# Editing a minibinder against an EfeO-type cupredoxin-like domain-containing protein

Target, from the Bacteroidota/Chlorobiota group: MTPEDGAGHGVTMQDGVQVVEITAGASGYEPGQITLQAGVPARLIFTRTTPSACLEQVMIPDFGIEATDLPMNEPVVIEFTPTEAGTFSFICGMNMQHGTLVVQS

Starting binder: SAPERQARVIFYDMRERLSPEELRGMMRMFREDPSFAEFYRLARRAIRRPEQGRREYRALSGAEKRQVRRALRFLRRKYREYLRAQQ

All structures and binding outcomes here were computed, not measured.

## P3V + L42S + R70W

The P3V + L42S + R70W mutant was predicted to keep the starting affinity, and was not retained. In binder helix 1, Val3 rested against target Met96, which proline had only grazed, while Ser42 in helix 3 gave up leucine's faint contact there. Trp70 in helix 5 kept arginine's contact with target Met59 and added Ala67. Small gains and losses may have cancelled.

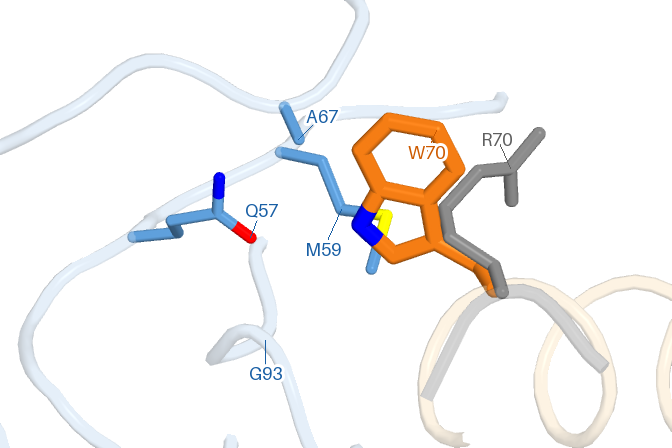
R70W near target Gln57, Met59, Ala67 and Gly93, with the old side chain gray, the new one orange and target residues blue. Dashes in these pictures mark polar contacts in a single prediction; the discussion ignores those that don't recur across predictions.

## S35F + Q67F + R77K

With S35F + Q67F + R77K, modelled binding was far looser, so the starting design stayed. The mutant could not be placed reliably on the target. Previously, binder loop residue Ser35 had hydrogen-bonded backbone to backbone with target Ala53; in helix 5, Gln67 had skimmed target Met59, Pro61 and Ile91, and Arg77 had formed a salt bridge with target Asp69. The phenylalanines may have crowded the interface, but no edit could be singled out.

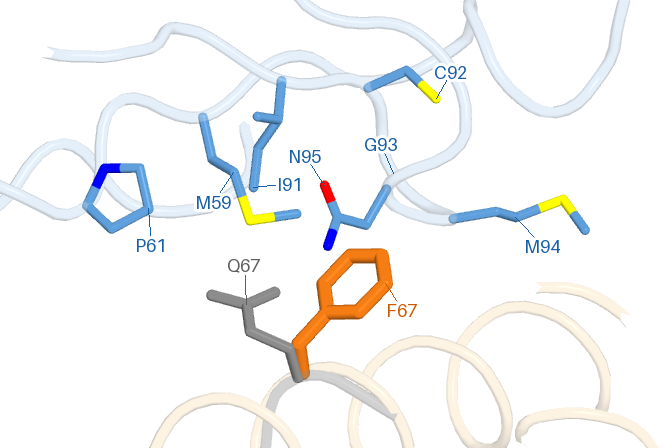
Q67F, overlaid on the earlier design's pose, near target Met59, Pro61, Ile91 and Asn95.

## R69K

Once R69K was made, the predicted interaction was essentially preserved, and the edit was left behind. This helix 5 position made no lasting target contact with either residue, and the swap conserved its positive charge.

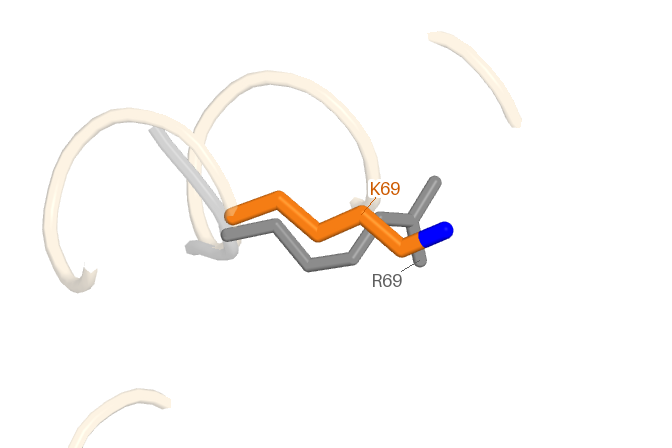
R69K, with no target residue close enough to draw.

## K78R

In the models, K78R neither helped nor hurt binding, and was not kept. Lysine and arginine at this helix 5 position both formed a salt bridge with target Glu56, suggesting that either long, positive side chain would serve.

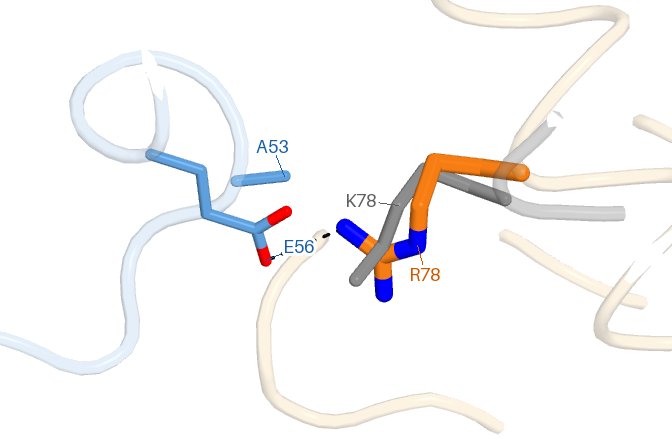
K78R beside target Ala53 and Glu56.

## F39Y

The prediction for F39Y was better binding, making it the best design so far. In binder helix 3, Phe39 had lain against target Met94 and Met96. Tyrosine kept those contacts, reached Cys54 and hydrogen-bonded to Ser52. Its hydroxyl probably helped by supplying a polar partner without sacrificing the ring.

Binder helix 1 also changed its contacts: Ala7 met target Met96, Ile10 moved from Met94 to Asn95 and Met96, and Gln6 lost both its Asn95 contact and its hydrogen bond to the Met94 backbone.

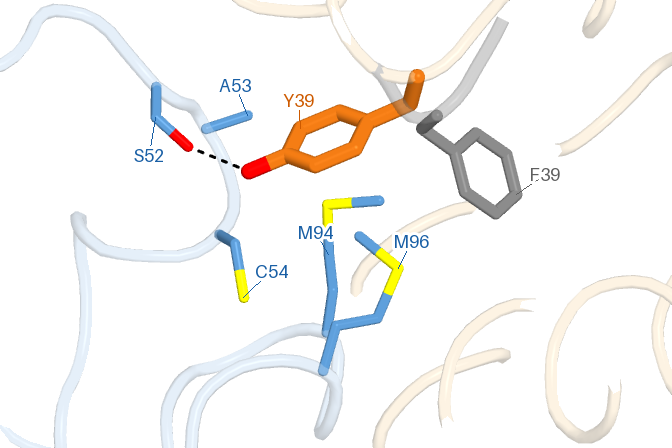
F39Y among target Ser52, Cys54, Met94 and Met96.

## P3Q + Y39F + A71S

The P3Q + Y39F + A71S mutant was expected to lose affinity, and was dropped. Binder Gln3 gained a hydrogen bond to the target Met96 backbone, but Phe39 lost the one to Ser52. In helix 5, polar Ser71 only brushed target Met94, where alanine had sat snugly. Either loss could have contributed.

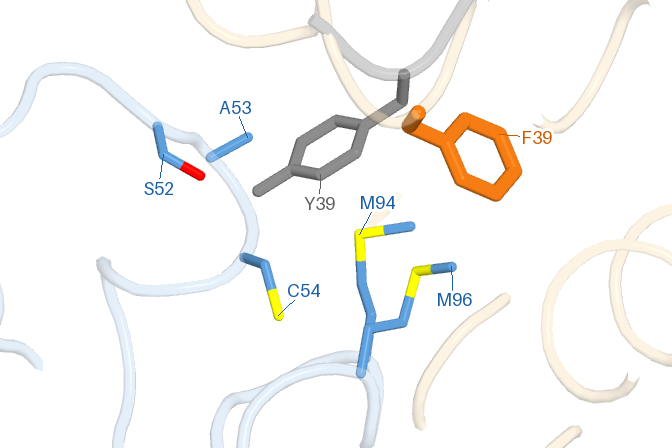
Y39F near target Ser52, Cys54, Met94 and Met96.

## R45E

Carrying R45E, the binder was predicted to hold the target far more loosely, so Arg45 stayed. Neither residue at this helix 3 position consistently touched the target, although binder Ile10, Phe36 and Phe74 lost contacts with target Asn95, Met94 and Gly93, respectively. Direct contacts did not explain the drop. Reversing the charge may have disfavored this acidic target or unsettled the binder.

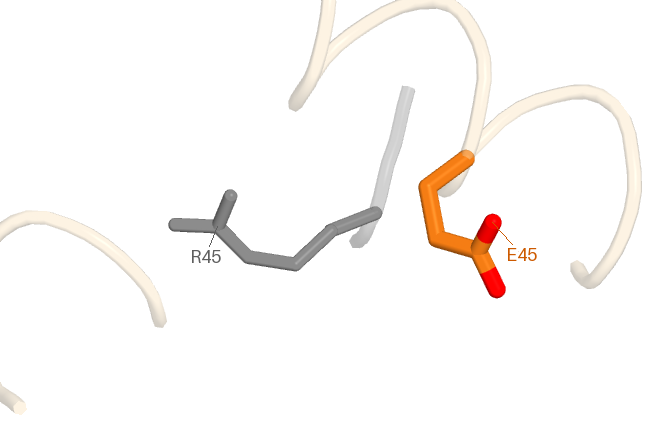
R45E, with no target residue near enough to show.

## F11Y

F11Y undermined the modelled interaction and was discarded. In binder helix 1, Phe11 had nestled against target Met94 and Met96, whereas tyrosine held neither, and binder Ala7 and Ile10 also left Met96. The same hydroxyl addition that was favored at position 39 probably lacked a polar partner between these methionines.

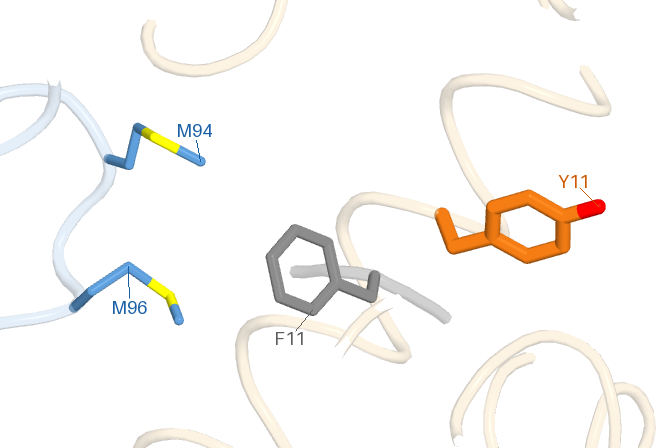
F11Y beside target Met94 and Met96.

## R49E

When evaluated, R49E hurt predicted binding, and it was set aside. This binder loop position stayed clear of the target before and after, yet binder Ala7 and Ile10 lost their hold on target Met96. As with R45E, an indirect effect of charge was plausible but unproven.

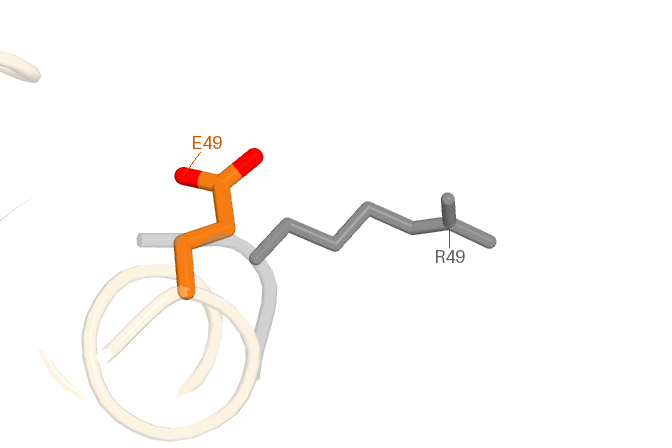
R49E, with no target residue within drawing range.

## Q67M

For Q67M, the computed verdict was worse binding, so glutamine stayed. Binder Gln67 had leaned on target Ile91, while methionine turned to Met59 instead. Binder Ile10 and Phe36 also lost contact with target Asn95 and Met94, respectively. A greasier side chain apparently did not make up for leaving Ile91.

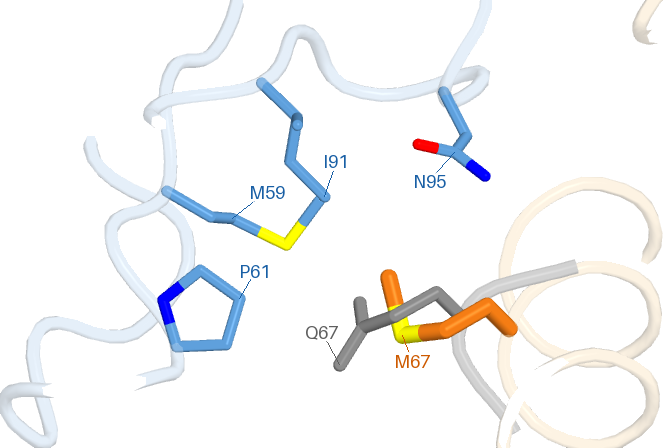
Q67M near target Met59, Pro61, Ile91 and Asn95.

## F36Y + Y39F + A71L

The F36Y + Y39F + A71L mutant was predicted to lose much of its affinity, and was rejected. No dependable bound arrangement emerged. Binder loop residue Phe36, along with Tyr39 and Ala71, had all touched target Met94. Changing them together may have spoiled the fit around that methionine, though the blame could not be divided.

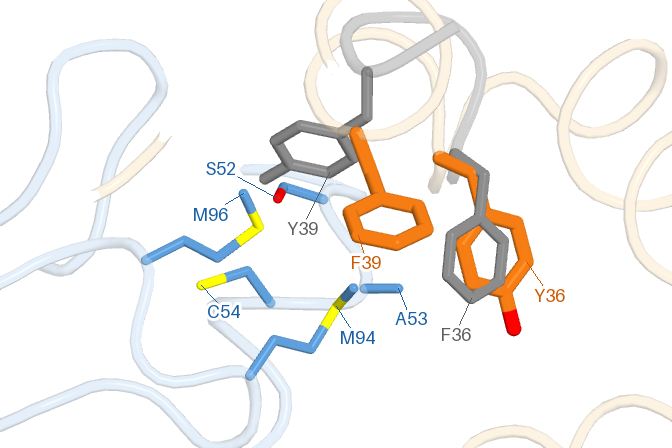
Y39F and F36Y near target Ser52, Ala53, Met94 and Met96.

## Q6E + M29Y + K78R

With Q6E + M29Y + K78R, predicted binding was much looser, and none was carried forward. Binder Glu6 kept glutamine's contact with target Met96 and added a hydrogen bond to Asn95, but Ala7 and Ile10 slipped off Met96. Position 29 in helix 2 remained away from the target, and Arg78 kept the bridge to target Glu56. Since K78R alone had been neutral, suspicion fell on the new negative charge or the bulky tyrosine.

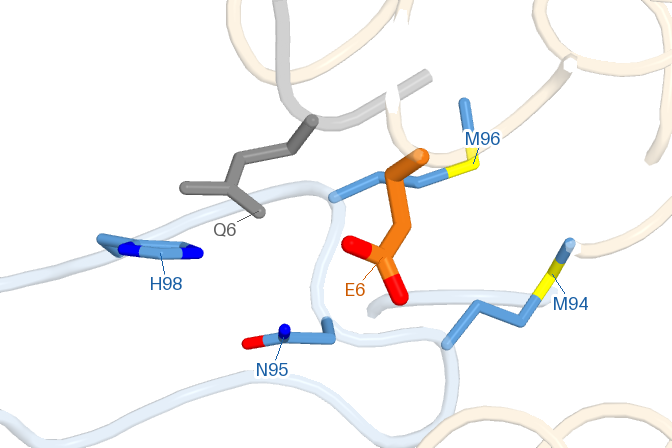
Q6E near target Met94, Asn95, Met96 and His98.

## P3E + Q6N + Y39F

After P3E + Q6N + Y39F, the modelled interaction was about as strong as before, and the best design so far stood. Binder Phe39 lost the hydrogen bond to target Ser52, but Glu3 gained one to Gln97 and Asn6 one to the Met96 backbone. These may have compensated, so the tyrosine was not indispensable.

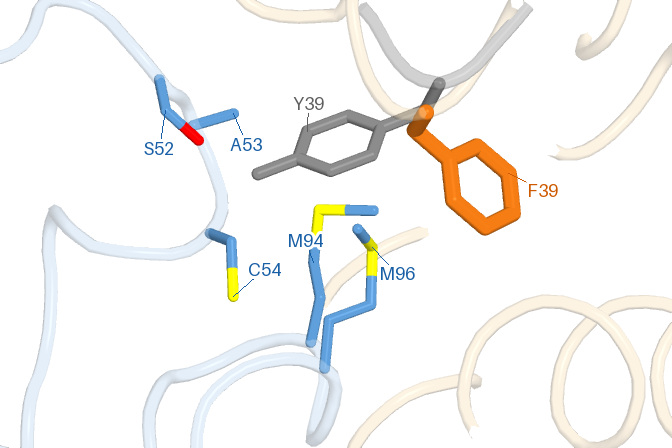
Y39F beside target Ser52, Cys54, Met94 and Met96.

## A7F + Q67H + F74M

A7F + Q67H + F74M severely hurt computed binding and was abandoned. The models settled on no trustworthy complex. Binder Ala7 had fitted against target Met96, Gln67 against Ile91, and Phe74 in helix 5 across Ala53, Gln57, Gly93 and Met94. Crowding at position 7 or losing the broad ring at 74 could have mattered, but neither was tested alone.

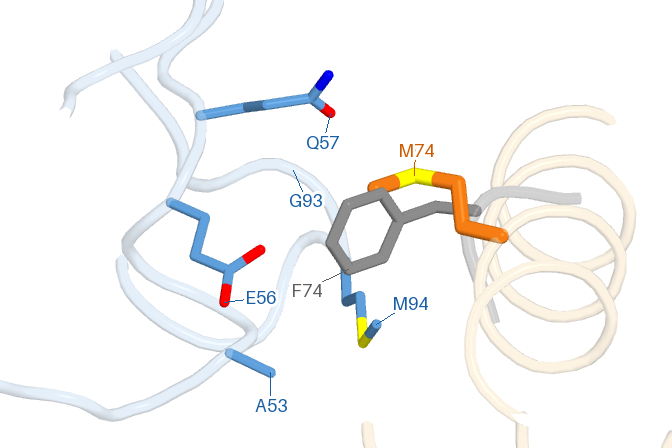
F74M among target Ala53, Gln57, Gly93 and Met94.

## E38D + Q67N + K78R

The prediction for E38D + Q67N + K78R was better binding, and all three edits joined F39Y in the best design so far. In binder helix 3, the shorter Asp38 gave up glutamate's hydrogen bond to target Ser52. Asn67 stayed on target Ile91, Arg78 maintained the Glu56 bridge, and binder Arg70 gained contact with target Pro61. The shorter side chains may have allowed closer seating, but the contacts did not clearly explain the gain.

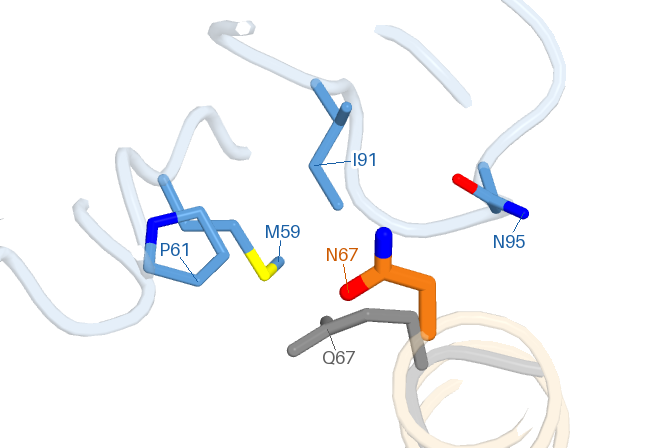
Q67N near target Met59, Pro61, Ile91 and Asn95.

## Y39R

The Y39R mutant was expected to lose affinity, so tyrosine stayed. Binder Arg39 still lay along target Met94 and Met96 but made no hydrogen bond to Ser52, which binder Asp38 picked up instead. A flexible, charged chain was probably a poorer partner for the methionines than an aromatic ring.

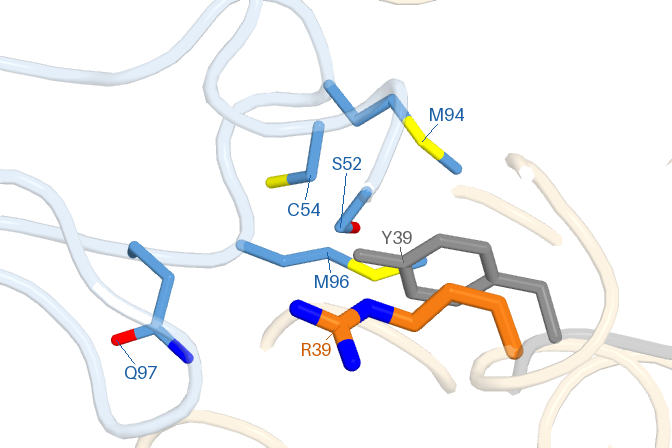
Y39R near target Ser52, Met94, Met96 and Gln97.

## Y39F + N67R + V68L

With Y39F + N67R + V68L, modelled binding was far looser, and the mutant was discarded. Binder Phe39 lacked the bond to target Ser52, Arg67 traded Ile91 for Pro61, and neighboring Leu68 lost valine's slight contact with Asn95. Binder Gln6 also moved its hydrogen bond from target Asn95 to the Met94 backbone. These changes could not be weighed separately.

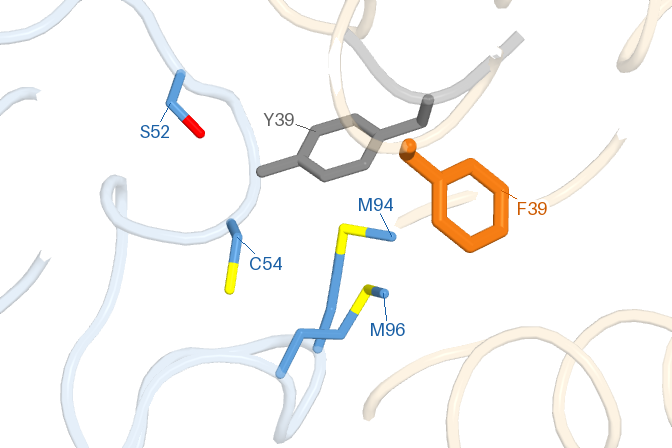
Y39F near target Ser52, Cys54, Met94 and Met96.

## What the predictions favor against this target

The overall best design carried E38D + F39Y + Q67N + K78R. It had a confidently modelled interface and far better predicted binding than the start.

Final binder: SAPERQARVIFYDMRERLSPEELRGMMRMFREDPSFADYYRLARRAIRRPEQGRREYRALSGAEKRNVRRALRFLRRRYREYLRAQQ

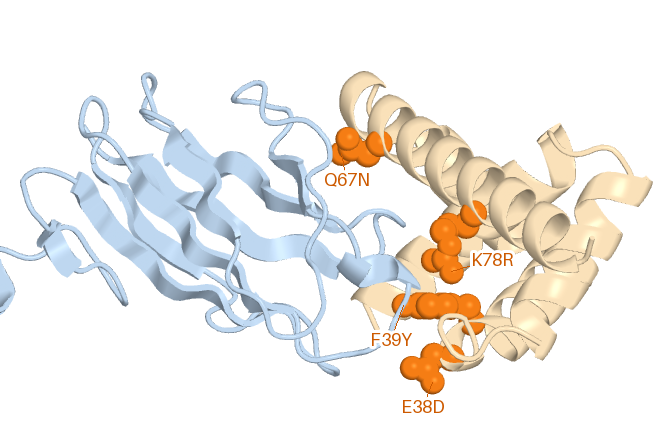
The final complex, with the target pale blue, the binder pale orange and side chains that differ from the start as orange spheres.

The predictions favored a hydrophobic cradle for target Met94 and Met96: phenylalanines at binder positions 11, 36 and 74, Ile10 and Leu75, and small alanines at 7 and 71. Several of these were changed only in combination or never, so their individual importance remained uncertain. Tyrosine was preferred at 39, where it could meet both methionines and hydrogen-bond to target Ser52.

Around that core, the favored design placed a compact amide at binder position 67 against target Ile91, and Arg70 against Pro61. Binder Gln6 hydrogen-bonded to target Asn95, and the Ser35 backbone to Ala53. Position 78 suited either lysine or arginine opposite target Glu56.

The models argued against tyrosine at binder position 11, arginine at 39, methionine at 67, and glutamate at 45 or 49, even though those last positions lay outside the interface. Larger residues at 7, 35, 67 and 71 also merited caution, on the weaker evidence of combined edits.